The surface this binder covers is a helix near the N-terminus of very-short-patch-repair endonuclease, together with a neighboring loop and strand. It mixes oily leucine and methionine side chains with polar and charged ones.

Target sequence: MLSKKLIYQMRSELLSHITDAEIATGNNCARLGYKVIYQQPITTGRKLYFADIYLPDIKTIVECDGGYHFTAKQRRKDGNRSAGIWRLGYHVVRLSNHDARDINKVKAKIDMILRKARGRR

The starting design, a 66-residue minibinder: NEEEEIEQALKHEFKVVSLQLREAKKKVAEKKNISDEETKKAAKAAVDELQKKFQEIKEKLMEFMQ

This is the structural model for those sequences.
Amino acid sequence: MLSKKLIYQMRSELLSHITDAEIATGNNCARLGYKVIYQQPITTGRKLYFADIYLPDIKTIVECDGGYHFTAKQRRKDGNRSAGIWRLGYHVVRLSNHDARDINKVKAKIDMILRKARGRR
Amino acid sequence: NEEEEIEQALKHEFKVVSLQLREAKKKVAEKKNISDEETKKAAKAAVDELQKKFQEIKEKLMEFMQ
Repeated sequence: MLSKKLIYQMRSELLSHITDAEIATGNNCARLGYKVIYQQPITTGRKLYFADIYLPDIKTIVECDGGYHFTAKQRRKDGNRSAGIWRLGYHVVRLSNHDARDINKVKAKIDMILRKARGRR
Repeated sequence: NEEEEIEQALKHEFKVVSLQLREAKKKVAEKKNISDEETKKAAKAAVDELQKKFQEIKEKLMEFMQ
């Protein structure tokens, strides 16, 4: 079991190396009116996940995709993590690094996920 | 045991790569005032490569953390 101290040390290292894409995404989310938390630790049972951007007001995780050349193995792992987080009630929005810099695309992706969640309720 | 050894090795690599990335960023800052464009480009490329490696290690470590 990981100590709270170790989790915070890992978060500190992650924050010290936050990417330009993550900053652009967070800035656009903030301009849309959301509170923004970077590298939010989320525990899913015994597993630990650090969300790139977390929007607590709508319980939504925004992840920046680093590239368009994902292996089949990497895509499967990402899908499994998203499904586990989704079952805990979090919404997950994925943005390319390109789309993250376009506030209108960021808004559209968030609005789409919230519409889907409302329709399922 | 084997899973604990793998996890500890990943934690160590995470810290080492984080320090390497920090050093590479310092070199970019140092070279912007005194170096030619080829040297500056190489320093920035080293940062980009270490950033990718750091993100890969983050993902591997999250798979082993319980």

The binder lays two helices against this surface, mainly around target Met10, Glu13, Leu14 and His17. All structures and binding changes here are computed rather than measured, reflecting how a predictive model rates each variant's interface. Every substitution is in the binder and is made on the running best.

The first design, p.Gln51Arg in helix 2, is predicted to bind about as well as the start. Arginine keeps glutamine's hydrogen bond to the backbone of target His17 but loses the contact with target Thr19. Binder Lys58 also gives up its salt bridge to target Asp52. The start remains the running best.

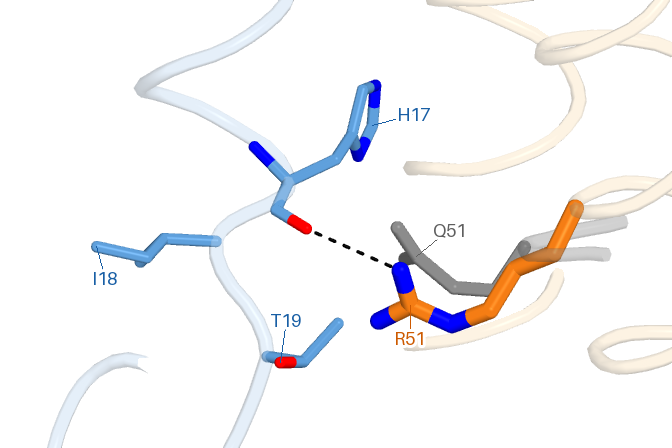
p.Gln51Arg beside target His17, Ile18 and Thr19, with the old side chain gray, the new one orange and target residues blue. Each close-up shows one of several predicted models, with close polar atoms joined by dashes; a bond that most other predictions lack is treated as absent in the text.

At the binder's C-terminus, p.Gln66Glu leaves predicted binding unchanged and is not kept. Glutamine rests against target Arg46, their backbones hydrogen-bonded, whereas glutamate leans on target Lys47, apparently an even trade.

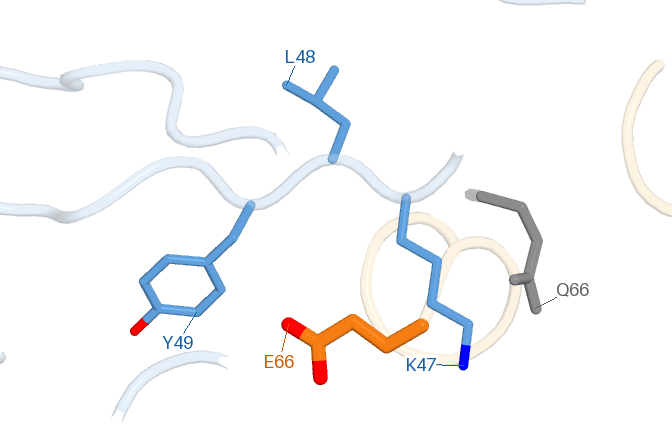
p.Gln66Glu with target Lys47, Leu48 and Tyr49.

The helix 2 pair p.Gln55Met + p.Glu59Asp is also predicted to bind about the same. Position 55 gains a contact with target Tyr68, and position 59 swaps a like-charge encounter with target Asp78 for a salt bridge to target Lys77. Losses at target Thr19, Tyr49 and Asp52 may offset these gains. Neither substitution is retained.

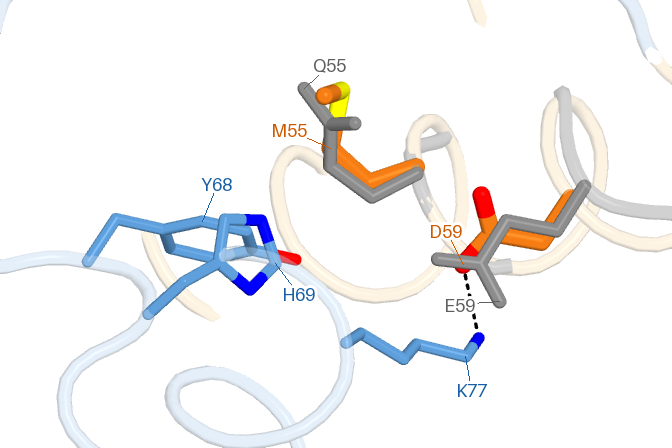
p.Gln55Met + p.Glu59Asp near target Tyr68, His69 and Lys77.

With p.Gln51Ile + p.Leu61Ile, both in helix 2, predicted binding holds level and the start stays in place. Isoleucine's side chain cannot hydrogen-bond, and position 51 lets go of target His17 and Thr19. Binder Ile61 keeps leucine's contact with target Met10 and adds target Leu2.

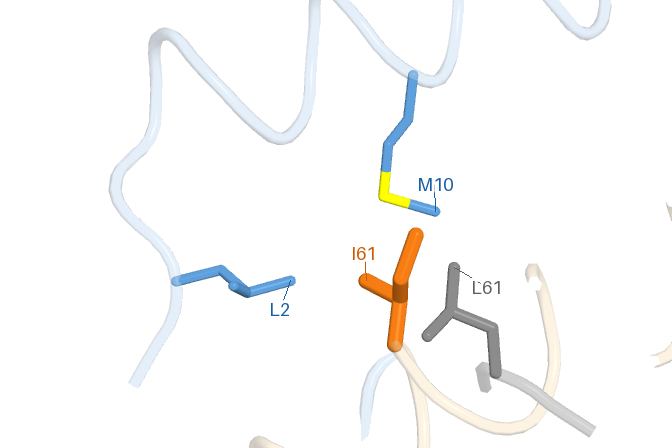
p.Leu61Ile beside target Leu2 and Met10.

The design p.Glu7Ile + p.Met65Gln is predicted to bind better and becomes the running best. In helix 1, a glutamate with no steady partner gives way to an isoleucine against target Leu2, a natural hydrophobic pairing. Late in helix 2, position 65 moves from target Leu2 and Met10 to target Arg46 and Lys47, plausible company for a polar amide. Either substitution, or both, could account for the gain.

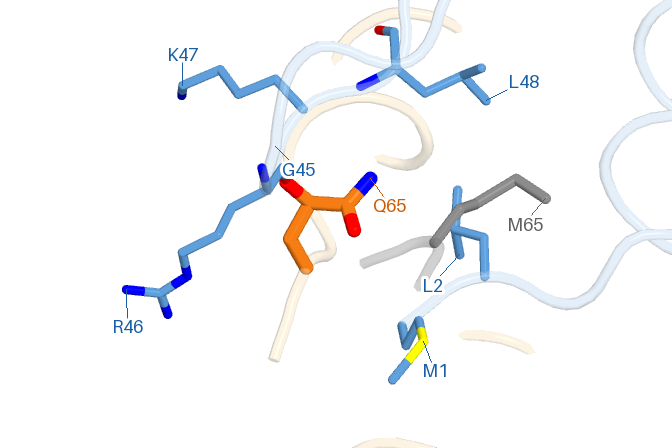
p.Met65Gln among target Leu2, Arg46, Lys47 and their neighbors.

Next, p.Phe54Tyr + p.Leu61Phe is predicted to bind far worse and is dropped. In the running best, these helix 2 residues cover the target helix, position 54 at its Glu13, Leu14 and His17, and position 61 at its Met10. The variant cannot be placed reliably on the target. An added hydroxyl or a bulkier ring might disturb the fit, but their effects cannot be separated.

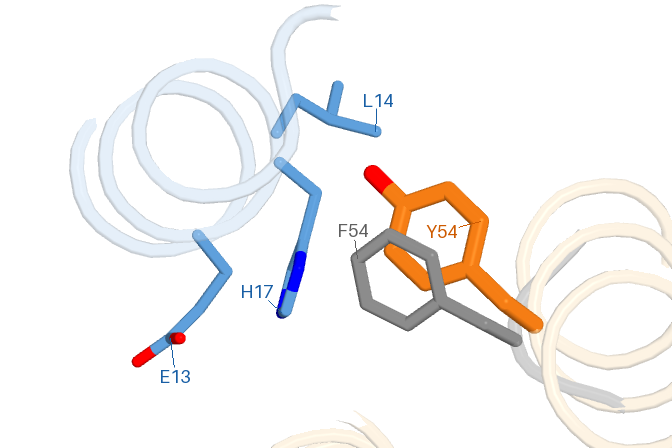
p.Phe54Tyr overlaid on the earlier pose, with target Glu13, Leu14 and His17.

In helix 1, p.Leu21Ser makes predicted binding much worse, so leucine stays. Leucine lies against target His17, while the serine variant has no dependable binding arrangement. A small polar side chain probably cannot provide the same cover for the histidine ring.

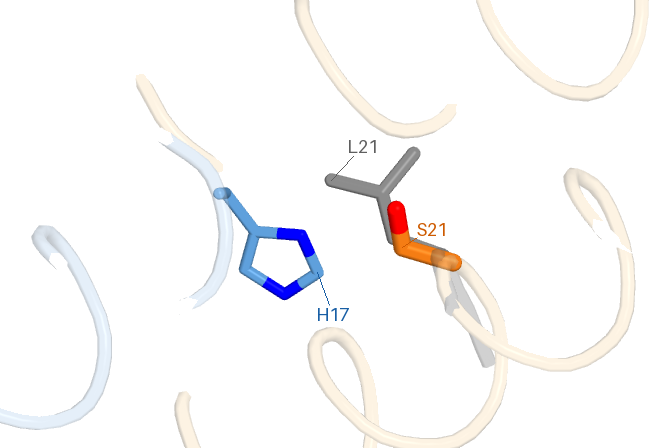
p.Leu21Ser overlaid on the earlier pose beside target His17.

The single substitution p.Phe54Met is predicted to bind worse and is set aside. Of phenylalanine's target partners, Glu13, Leu14 and His17, methionine holds only Leu14. The binder shifts, parting its Ile7 from target Leu2 and its Leu21 from target His17. This suggests that the rigid ring helps seat the binder.

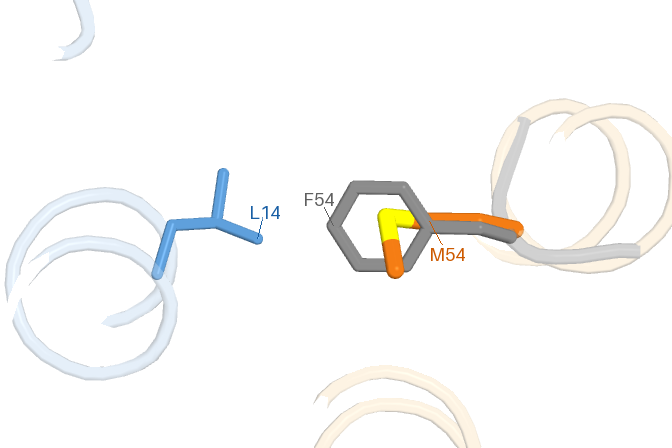
p.Phe54Met beside target Leu14, with the old binder overlaid on the new pose.

Predicted binding is also worse for p.Glu59Ser, which is discarded. Glutamate only grazes target Gln74, whereas serine hydrogen-bonds to it, so the contacts do not explain the decline. Losing a negative charge near target Lys77 is one possibility.

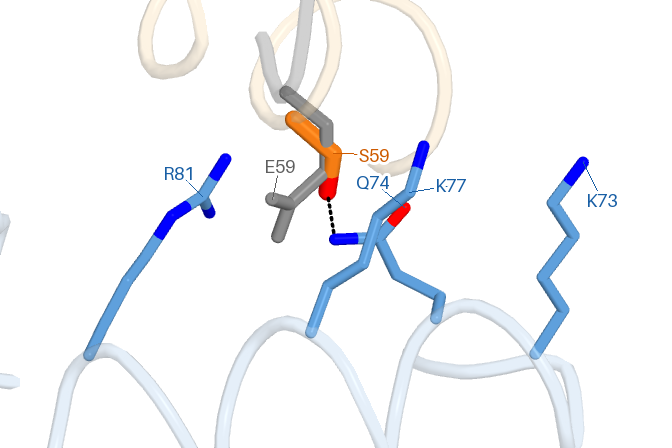
p.Glu59Ser with target Lys73, Gln74, Lys77 and Arg81.

One residue back in helix 2, p.Lys58Leu is predicted to bind worse, and lysine stays. Lysine lies along target Leu14 and Phe50; leucine keeps the latter but leaves the former for target Met10 and Leu48. The binder moves, and its Ser18 loses a hydrogen bond to target Glu13 and a backbone one to target His17. The new hydrophobic contacts seem to come at helix 1's expense.

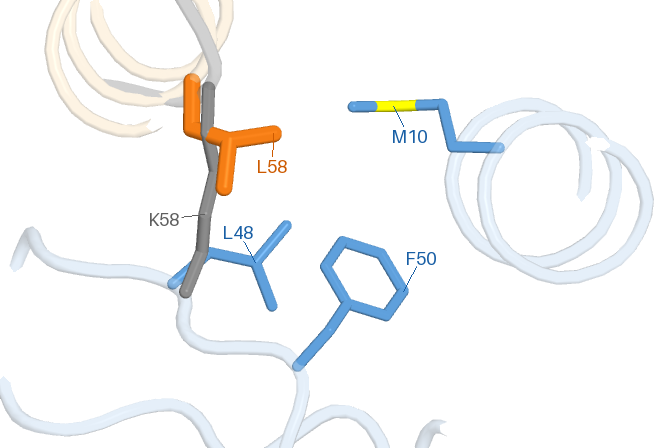
p.Lys58Leu in the new pose, with target Met10, Leu48 and Phe50.

With p.Gln55Asp, the design is predicted to bind better and takes over as the running best. Glutamine merely brushes target Tyr68 and His69, and the shorter, acidic aspartate has no steady partner. No contact is gained elsewhere, so the reason is unclear.

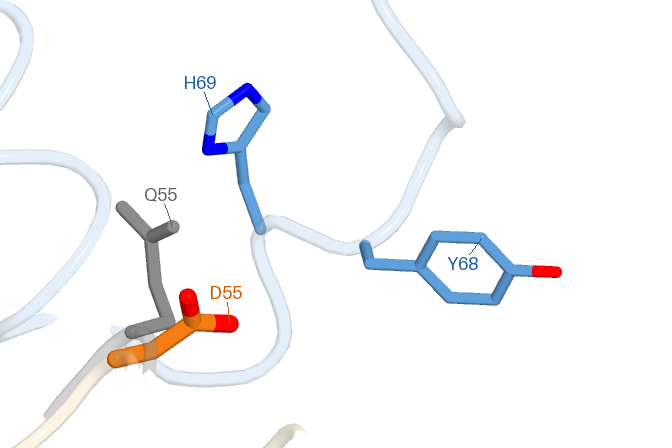
p.Gln55Asp near target Tyr68 and His69.

Further along helix 2, p.Met62Ser gives better predicted binding and is carried forward. Methionine touches target Leu48 and Phe50, while serine keeps only the former, and binder Gln51 now meets target Tyr68. A smaller residue may let the helix settle more comfortably against the target strand.

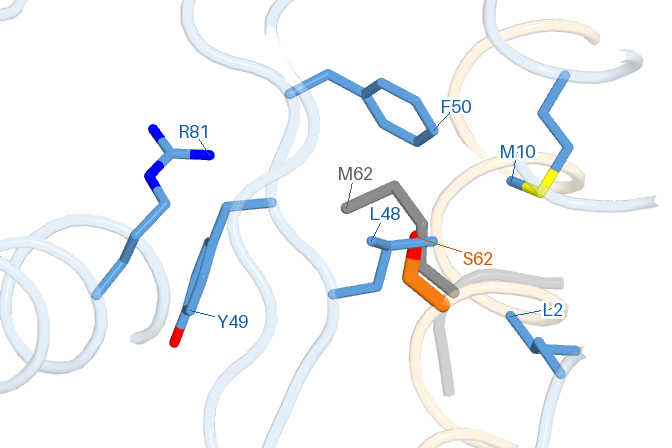
p.Met62Ser amid target Leu48, Tyr49, Phe50 and nearby residues.

The pair p.Phe14Glu + p.Leu61Tyr is predicted to bind far worse and is rejected. Beforehand, binder Phe14 in helix 1 covers target Met10 and Glu13, and binder Leu61 touches the same methionine. Afterward, no trustworthy placement emerges. An acid beside target Glu13 could be repelled, or tyrosine could crowd the site, but neither is tested alone.

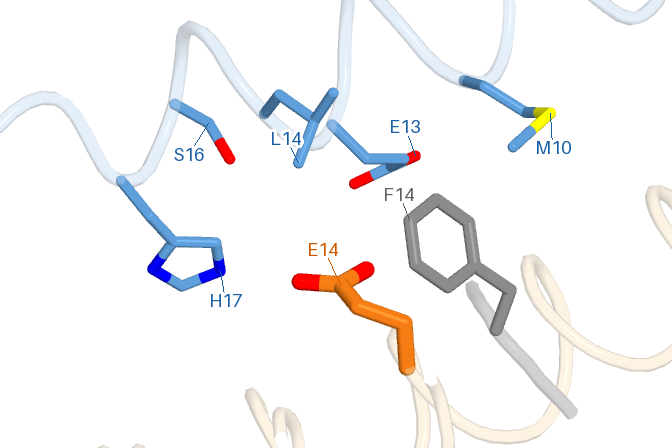
p.Phe14Glu overlaid on the earlier pose, with target Met10, Glu13, Leu14 and His17.

For p.Lys52Met in helix 2, predicted binding is essentially unchanged, and the running best stands. Neither side chain makes steady contact with the target, which may be why removing this charge matters so little.

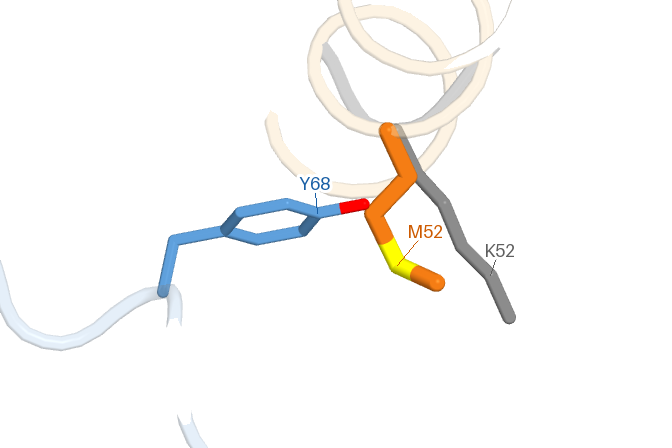
p.Lys52Met with target Tyr68.

The charge-preserving design p.Arg22Lys + p.Glu59Asp is predicted to bind no better or worse, and is not adopted. In helix 1, lysine keeps arginine's hydrogen bond to target Ser16 and also touches target His17. Aspartate forms a salt bridge with target Lys77, which glutamate only skims. Extra contacts need not improve a prediction.

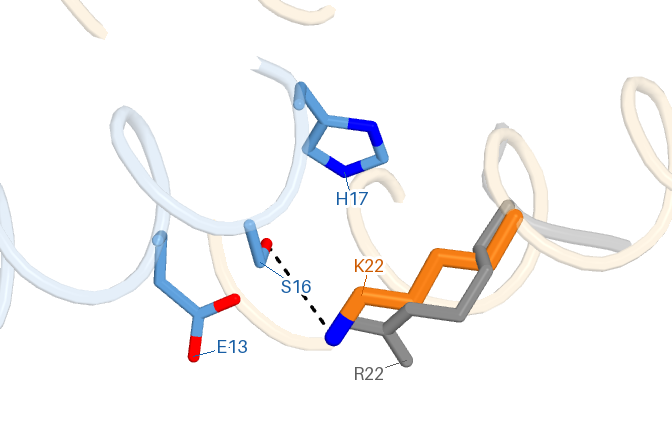
p.Arg22Lys beside target Glu13, Ser16 and His17.

In helix 1, p.Lys11Met is predicted to bind better and joins the running best. Lysine touches target Leu6 and hydrogen-bonds to target Gln9. Methionine gives up that bond but nestles against both residues and target Met10, so an uncharged, flexible chain seems to suit this largely oily patch. Binder Lys15 and Arg22 also engage target Glu13, the arginine through a salt bridge.

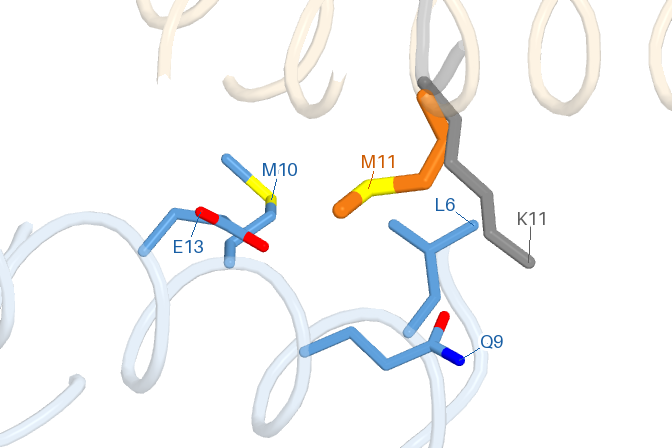
p.Lys11Met with target Leu6, Gln9, Met10 and Glu13.

On its own, p.Leu61Ile leaves predicted binding about where it is, so leucine remains. Isoleucine again adds target Leu2 to the existing contact with target Met10, while binder Arg22 stops resting on target His17. Either aliphatic shape appears acceptable.

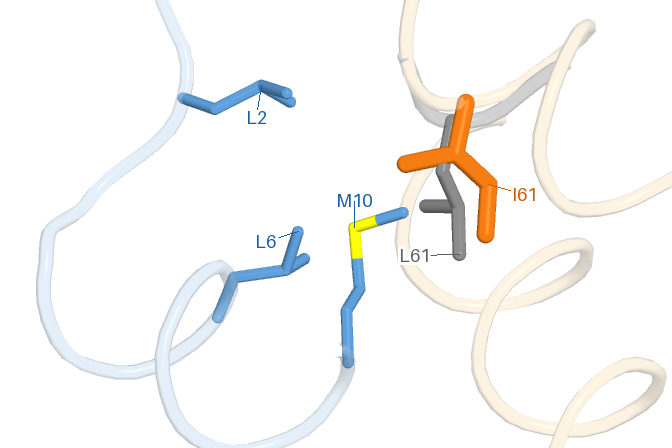
p.Leu61Ile beside target Leu2, Leu6 and Met10.

The design p.Lys58Val is predicted to bind far worse and is not kept. Valine trades lysine's contact with target Leu14 for target Met10 and Leu48. As with leucine here, the binder shifts and its Ser18 loses hydrogen bonds to target Glu13 and His17. Both results suggest that lysine's reach, or perhaps its charge, keeps the binder aligned.

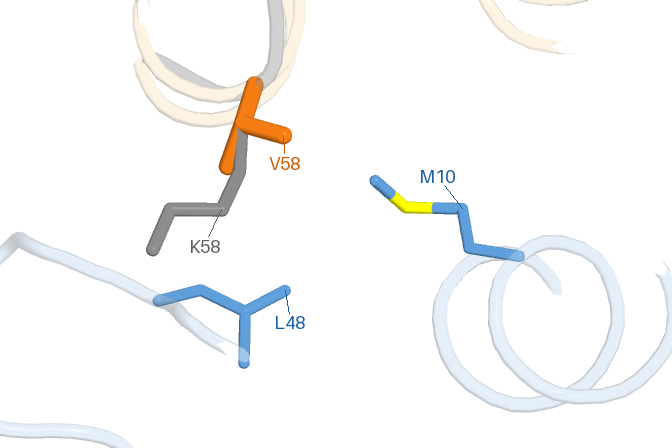
p.Lys58Val in the new pose, with target Met10 and Leu48.

The best design overall carries p.Glu7Ile + p.Lys11Met + p.Gln55Asp + p.Met62Ser + p.Met65Gln. It is predicted to bind far better than the start, and its interface is modelled with confidence.

Final sequence: NEEEEIIQALMHEFKVVSLQLREAKKKVAEKKNISDEETKKAAKAAVDELQKKFDEIKEKLSEFQQ

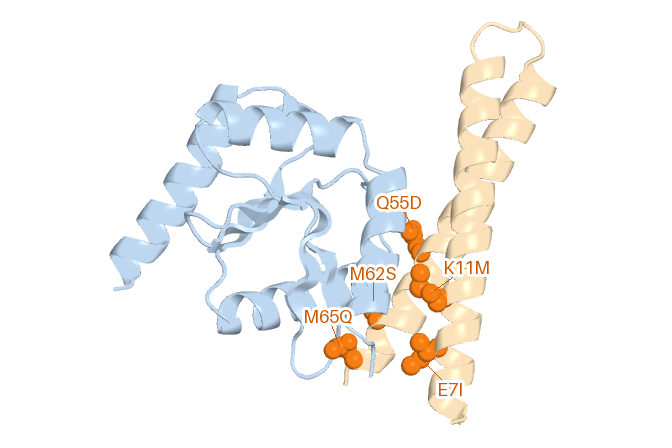
The final complex, with the target pale blue, the binder pale orange and side chains that differ from the start as orange spheres.

The predictions favor a binder that matches the changing chemistry along the target helix. At the oily end, binder Ile7, Met11, Phe14, Leu61 and Phe64 supply hydrophobic cover for target Leu2, Leu6 and Met10. Further along, binder Leu21 and the aromatic Phe54 rest against target His17, while binder Ser18, Arg22 and Lys25 provide polar partners for target Glu13, Ser16 and His17.

On binder helix 2, they favor a long lysine at 58, acids at 55 and 59, and a small serine at 62, whose backbone bonds to that of target Leu48. Polar Gln65 on the binder fits beside target Lys47, though its benefit cannot be separated from that of binder Ile7. Binder positions 51, 52 and 66 tolerate the substitutions tried.

The predictions argue against a small polar residue at binder position 21, losing the ring at 54, shorter hydrophobic side chains at 58 and serine at 59. Glutamate at 14, tyrosine at 54 and aromatics at 61 also call for caution, although they appear only in paired substitutions.